# A nanobody against a DUF2750 protein from Chitinophaga

The starting design was a 113-residue nanobody, modelled against a largely helical face of a DUF2750 domain-containing protein from Chitinophaga. All structures and outcomes here come from computational prediction, and none was measured in an experiment.

Target sequence: MIDQEEIDNLLAASALDRVEYCIEQIVEAAQVWVLGTESGFTMFTQDEQGVFPVWPYAEFAELLRTGEEKPEAIALERFLQHYLPHFKEQGYKIAIMPLPTGKGVVVSTHDFAEYIQVAQEADDAF

Starting nanobody: EVQLVESGGGVVQPGGSLRLSCVASRINLRYQIMAWYRQTPGNQRDWLATISLLGGTDYADSVKGRFTVSRDNAKNTVYLQMNSLRPEDTALYYCRDVHFGYWGQGTLVTVSS

Structure prediction before any mutation:
């Protein structure tokens, strides 16, 4: 649950800031937002690479919705254990928090899992 | 603005060692996959080593066993320990942020008698 001011701040943010924000918020909420339809999840193509976009909140995913899809939450543990291996097998990568103002940074499924682990350990280290 | 600054280069005799540092500012290296490259005049930059977020490493065959990449996130620094240096290791050495594409300005290593 985020307000318009936070949305506007992230629309103006650098790709670096969006990655840090997205990963930290996904870990805090223990869930990942995606776009889905009745028939499956929405994938993008970026430079001929199939990418699966992820967001920290529904409000950000909604900004790139183009029709019948809707924001859908996936529990983080389920995303890591079931969805990431499936995407790896199909040759897909993850696009972190794409917005109308900038493409998401594209990372492998392995690197995405490492981003999550680093953010989880940073919380525990304090 | 993000900056990556390499240091630790210099002149060393064959068989010697050097430790290069790459200090970052305005970017938190704990979220960065970092790499080292080197370049000789007239050639492309050659990849040497990569260190992942969790410390996993990978090396080019030409340096495996002689070079070690490491990171110290508390100091926002990545290192390249270079042992058993050879004249062909003479080059300008760069660190790089893999996903965001930032480069340092380089530090010169000269291996000669």
């Amino acid at each position: 649950m985020i307000d318009q001011e936070e949305i506007d701040n992230l629309l103006a943010a650098s790709a670096l800031d969006r990655v840090e924000y997205c990963i930290e918020q996904i870990v805090e909420a223990a869930q990942v937002w995606v776009l889905g339809t009745e028939s499956g999840f929405t994938m993008f193509t970026q430079d001929e690479q199939g990418v699966f976009p992820v967001w920290p909140y529904a409000e950000f995913a909604e900004l790139l919705r183009t029709g019948e899809e809707k924001p859908e939450a996936i529990a983080l543990e389920r995303f890591l254990q079931h969805y990431l291996p499936h995407f790896k097998e199909q040759g897909y990568k993850i696009a972190i928090m794409p917005l109308p103002t900038g493409k998401g940074v594209v990372v492998s499924t392995h690197d995405f899992a490492e981003y999550i682990q680093v953010a989880q350990e940073a919380d525990d280290a304090f | 603005e993000v900056q990556l600054v390499e240091s630790g280069g210099g002149v060393v005799q064959p068989g010697g060692s050097l430790r290069l540092s790459c200090v970052a500012s305005r970017i938190n290296l704990r979220y960065q996959i970092m790499a080292w490259y080197r370049q000789t005049p007239g050639n492309q930059r050659d990849w040497l080593a990569t260190i992942s977020l969790l410390g996993g490493t990978d090396y080019a065959d030409s340096v495996k066993g002689r070079f070690t990449v490491s990171r110290d996130n508390a100091k926002n620094t990545v290192y390249l320990q270079m042992n058993s240096l050879r004249p062909e290791d003479t080059a300008l050495y760069y660190c790089r942020d893999v996903h965001f594409g930032y480069w340092g300005q380089g530090t010169l290593v000269t291996v000669s008698s």

Residues are numbered sequentially along each chain, without an antibody scheme. In the binder's CDR1, I27 lay against target L16, R30 formed a salt bridge with target E24, and Y31 sat among target E20, E24, Y115 and V118. In CDR2, S52, L53 and L54 gathered around target E114. In CDR3, H99 met target V107 and D111, while F100 covered a nonpolar patch of target A15, L16, V19 and V105.

Each mutant was built on and compared with the current lead, initially this design. All changes were in the binder.

## 1. L53I+F100L

It seemed from the prediction that L53I+F100L left affinity lower. L53 had rested on target E114, Y115 and V118, and F100 on the nonpolar patch. The mutant could not be placed reliably. Both changes kept hydrophobic character, so shape probably mattered, although neither could be blamed alone.

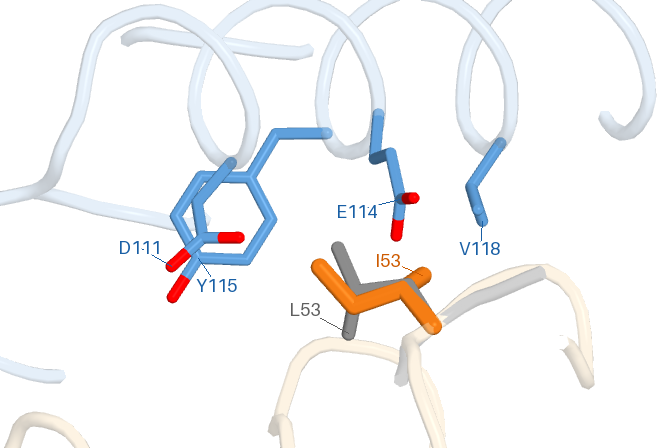
L53I beside target D111, E114, Y115 and V118, with the old side chain gray, the new one orange and target residues blue. In every panel, a dashed line is a polar contact in that particular model; a bond that most other predictions lack is treated as absent in the text.

## 2. L54K

The L54K mutation spared predicted affinity, and was not kept. Leucine had touched target E114, Q117 and V118. Lysine gave up Q117 but made a salt bridge with target E121 and a backbone hydrogen bond to E114, perhaps an even trade.

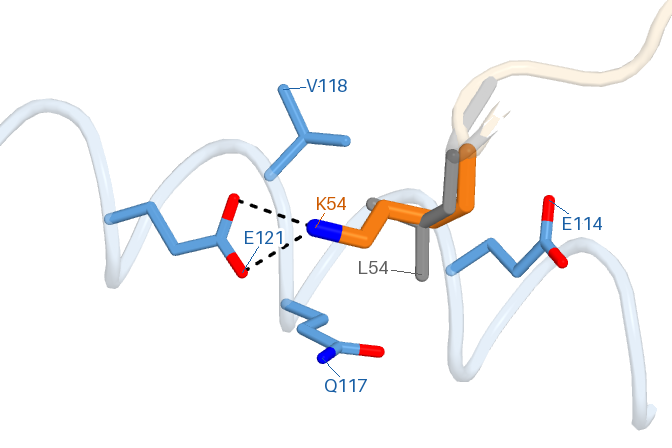
L54K with target E114, Q117, V118 and E121.

## 3. S52R+L54K

With S52R+L54K, computed affinity worsened. The small S52 had hydrogen-bonded to target E114, and no dependable binding mode emerged for the mutant. Since L54K alone had been tolerated, arginine was the likelier cause, possibly too bulky despite its complementary charge.

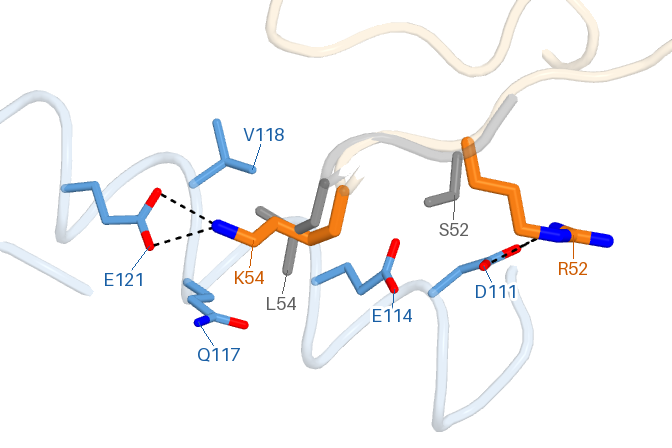
S52R and L54K with target D111, E114, Q117, V118 and E121.

## 4. R30T

Under R30T, modelled binding was impaired. Arginine had paired with target E24 and leaned on target V118. The mutant's position was uncertain, but a short, neutral threonine would presumably lack both the reach and the charge for that role.

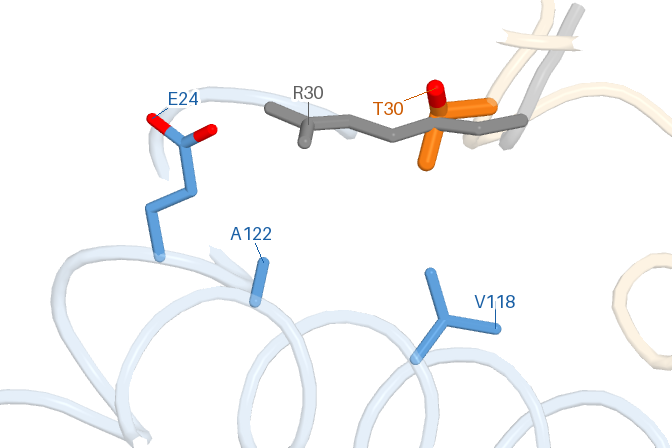
R30T near target E24, V118 and A122.

## 5. R26F+R30Y

There was reason to expect that R26F+R30Y made binding weaker. R26 had only grazed target L16, whereas R30 had supplied the salt bridge to target E24. No convincing complex formed in the model. Loss of that bridge would fit the R30T result, though R26F may have contributed.

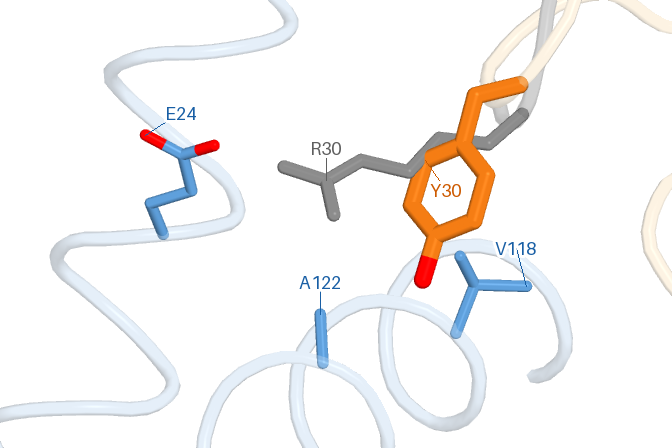
R30Y near target E24, V118 and A122.

## 6. F100W

F100W appeared to leave predicted affinity lower. Phenylalanine had fitted against target A15, L16, V19 and V105, and the contacts of tryptophan could not be established. Its larger double ring may have been more than this patch could accommodate.

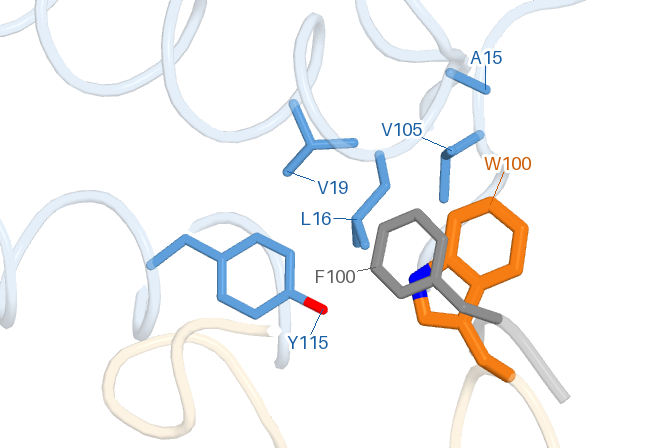
F100W among target A15, L16, V19, V105 and Y115.

## 7. V98T+H99E

The V98T+H99E changes compromised computed affinity. V98 had made no consistent contact, while H99 had touched target V107 and hydrogen-bonded to target D111. The mutant's placement was unresolved. Repulsion between the new glutamate and D111 was plausible, but an effect of V98T could not be excluded.

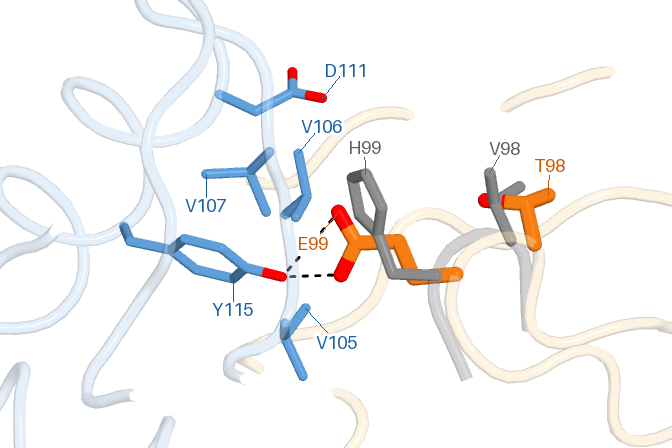
V98T and H99E with target V105, V106, V107, D111 and Y115.

## 8. Y31L+L53F

Binding under Y31L+L53F was predicted to be impaired. Y31 had hydrogen-bonded to target E24 and, together with L53, covered target Y115 and V118. The model offered no trustworthy arrangement afterward. Losing tyrosine's ring and hydroxyl, crowding by phenylalanine, or both could have been responsible.

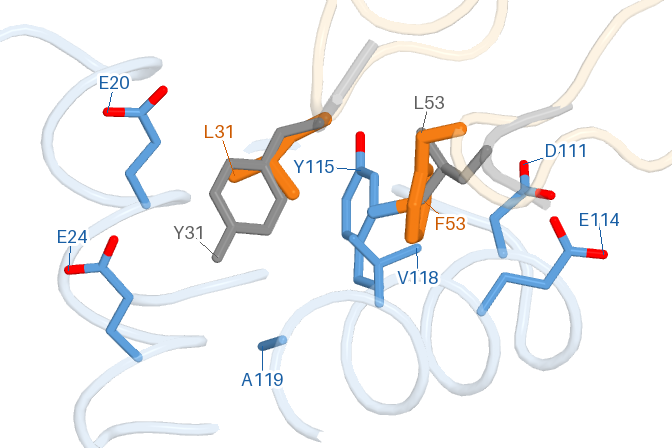
Y31L and L53F with target E20, E24, D111, E114, Y115, V118 and A119.

## 9. Q32L

There was reason to expect that Q32L made binding much stronger. Glutamine at this CDR1 position had merely brushed target L16, and leucine settled against it. Replacing a polar amide with hydrocarbon probably helped bury L16, which binder I27 and F100 already flanked. This mutant became the current lead.

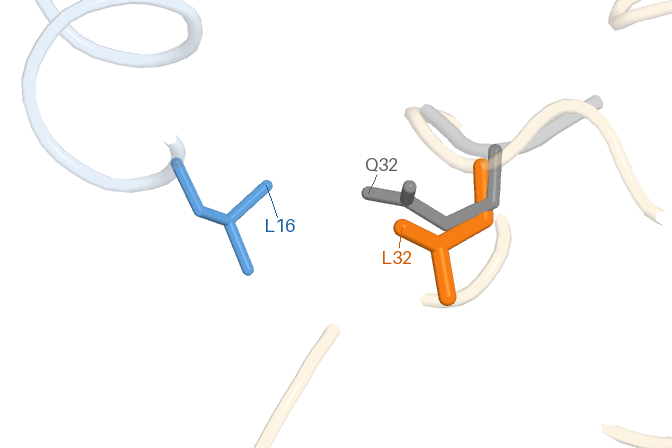
Q32L beside target L16.

## 10. H99Y

It seemed that H99Y left modelled affinity higher. In the current lead, histidine lay on target V105 and V107, without its earlier bond to target D111. Tyrosine kept those contacts, extended to target V106 and D111, and hydrogen-bonded to D111 and the backbone of target S108. A longer aromatic side chain with a polar tip apparently suited a valine-rich strand ending in polar groups. H99Y joined Q32L in the current lead.

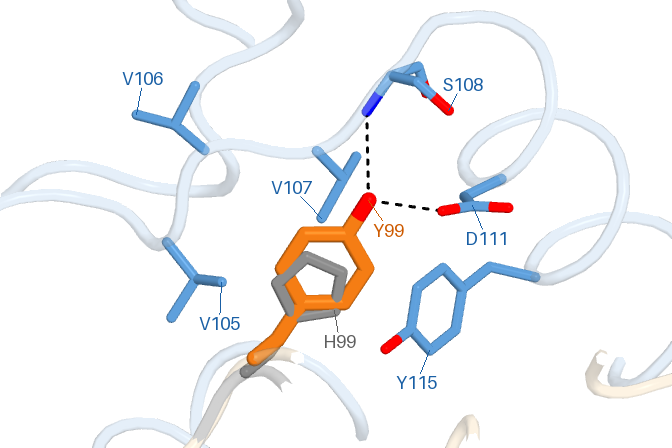
H99Y with target V105, V106, V107, S108, D111 and Y115.

## 11. F100Y

The F100Y mutation compromised predicted affinity. Tyrosine touched target A15, L16, V19 and V105 just as phenylalanine had, so the contacts alone did not explain the loss. Burying a hydroxyl in nonpolar surroundings may have carried a cost.

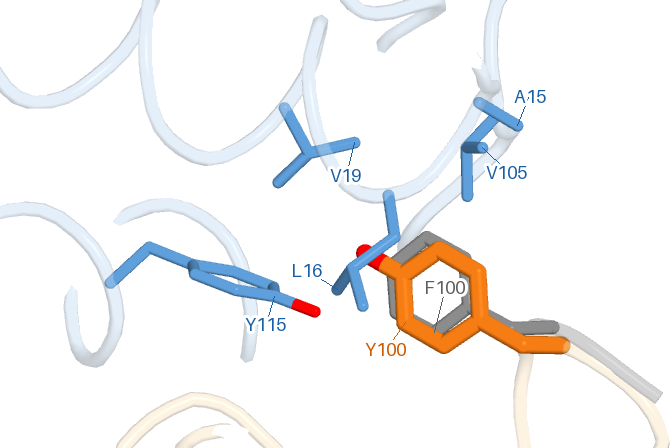
F100Y among target A15, L16, V19, V105 and Y115.

## 12. L32Q+F100Y

With L32Q+F100Y, computed affinity worsened sharply. The restored glutamine only skimmed target L16 and E20, and Y100 no longer reached target A15. The drop exceeded that of F100Y alone, supporting the value of a hydrophobic residue at binder position 32.

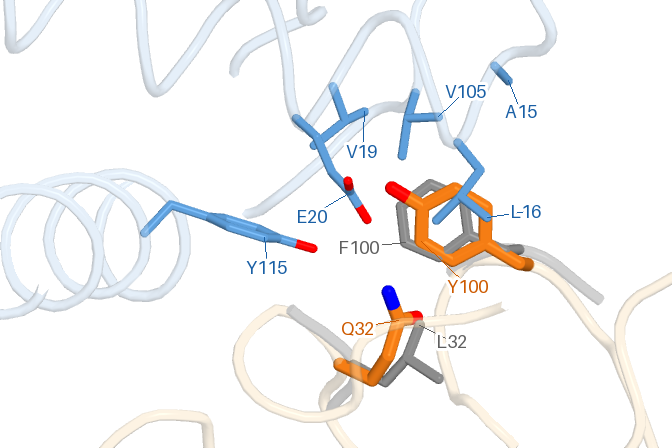
L32Q and F100Y with target A15, L16, V19, E20, V105 and Y115.

## 13. V98I

Under V98I, modelled binding was preserved. Neither valine nor isoleucine at this CDR3 position held a lasting contact with the target, so the extra carbon presumably had nothing to engage. The change was not retained.

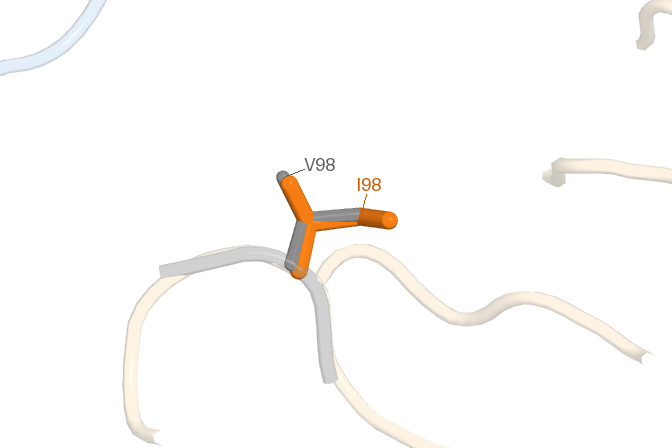
V98I, with no target residue close enough to be drawn.

## 14. L54K

There was reason to expect that L54K, now added to Q32L+H99Y, made binding weaker. Lysine again exchanged contact with target Q117 for a salt bridge to target E121. This time leucine already had the backbone hydrogen bond to target E114, which may have left lysine less to offer than in mutant 2. In neither setting did the bridge bring a net predicted gain.

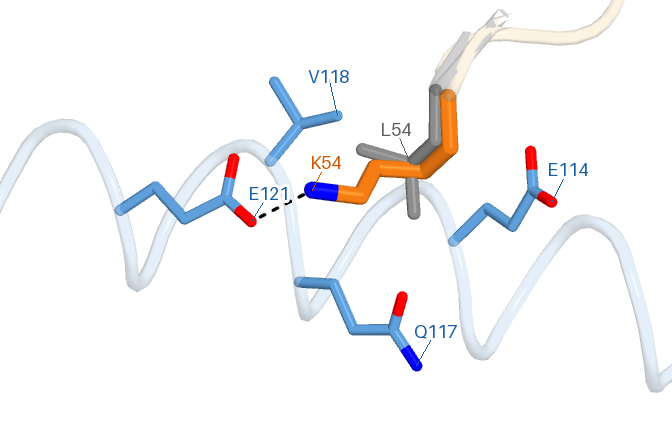
L54K with target E114, Q117, V118 and E121.

## 15. L32I+G101D

L32I+G101D appeared to leave predicted affinity higher. Isoleucine lay against target L16 as leucine had, and neither glycine nor aspartate at CDR3 position 101 made steady contact. Binder Y31 also lost a backbone hydrogen bond to target Y115. The contacts did not account for the gain, and neither change could be credited separately. Both entered the current lead.

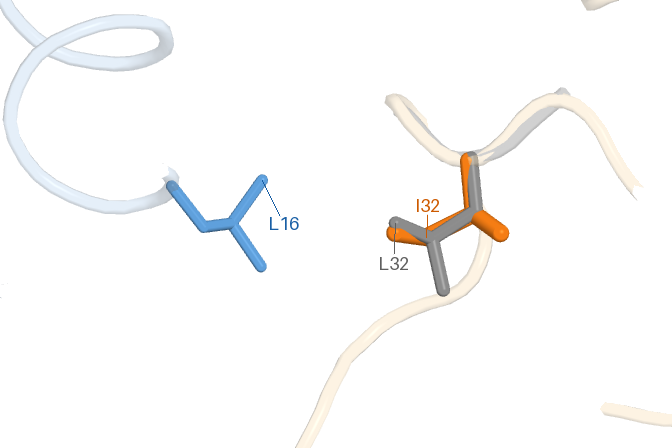
L32I beside target L16.

## 16. L53I+F100W

The L53I+F100W changes severely compromised computed affinity. L53 had been seated on target E114, Y115 and V118, and F100 on the nonpolar patch, but the mutant had no well-defined placement. F100W had already been unfavorable alone, and isoleucine's branching near the backbone may have added to the harm.

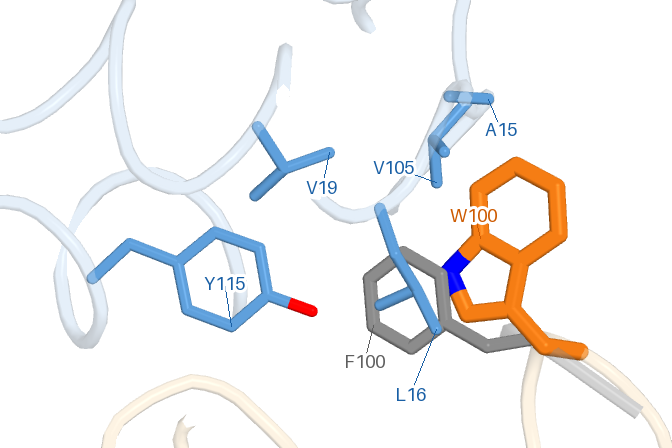
F100W among target A15, L16, V19, V105 and Y115.

## 17. R30K+L53E

With R30K+L53E, predicted affinity worsened greatly. R30 had bridged to target E24, and L53 had lain against target E114, Y115 and V118. No reliable complex emerged. Lysine kept the charge but not arginine's geometry, while glutamate would put a negative charge beside E114 in place of a hydrophobic contact. Either could have contributed.

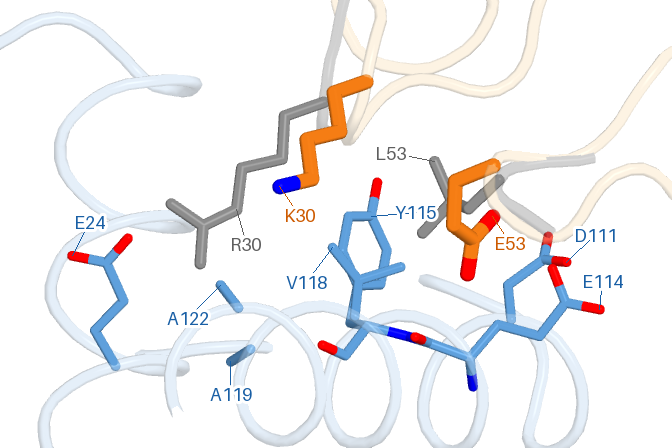
R30K and L53E laid onto the earlier design's pose, with target E24, D111, E114, Y115, V118, A119 and A122.

## The final design and what the target favors

The best design was mutant 15, carrying Q32I+H99Y+G101D relative to the start. Its predicted binding was far better than that of the starting design, and its interface was modelled with confidence.

Final nanobody: EVQLVESGGGVVQPGGSLRLSCVASRINLRYIIMAWYRQTPGNQRDWLATISLLGGTDYADSVKGRFTVSRDNAKNTVYLQMNSLRPEDTALYYCRDVYFDYWGQGTLVTVSS

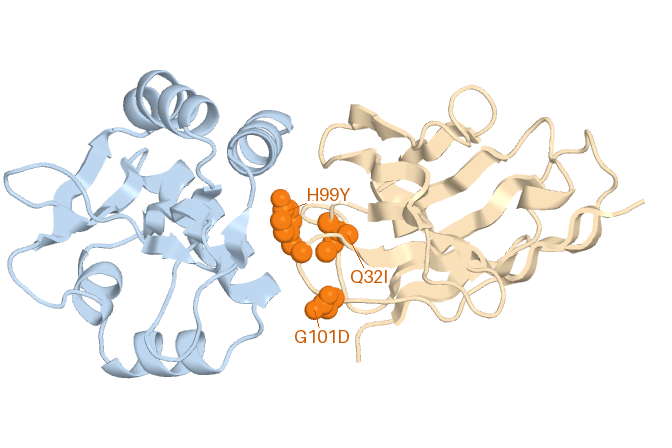
The final complex, with the target pale blue, the binder pale orange and side chains that differ from the start as orange spheres.

The predictions favored nonpolar cover around target L16, supplied by leucine or isoleucine at binder position 32 and phenylalanine at 100. At binder position 99 they favored tyrosine, which spanned the target's valine strand and hydrogen-bonded to target S108 and D111. Binder D101 was favored only as part of a pair with I32.

The rest of the modelled interface was best left intact: binder R30 and Y31 engaging target E24 and V118, a small hydrogen-bonding S52 beside target E114, and leucines at 53 and 54 along the same target helix.

The predictions disfavored tryptophan or tyrosine at binder position 100, glutamine at 32 and threonine at 30, while lysine at 54 was neutral at best. Arginine at 52, glutamate at 99 and replacements of Y31 or L53 also fared poorly, although only combinations were tested. Despite the many acidic residues at this site, the modelled binder gained more from well-fitted hydrophobic and aromatic side chains than from added positive charge.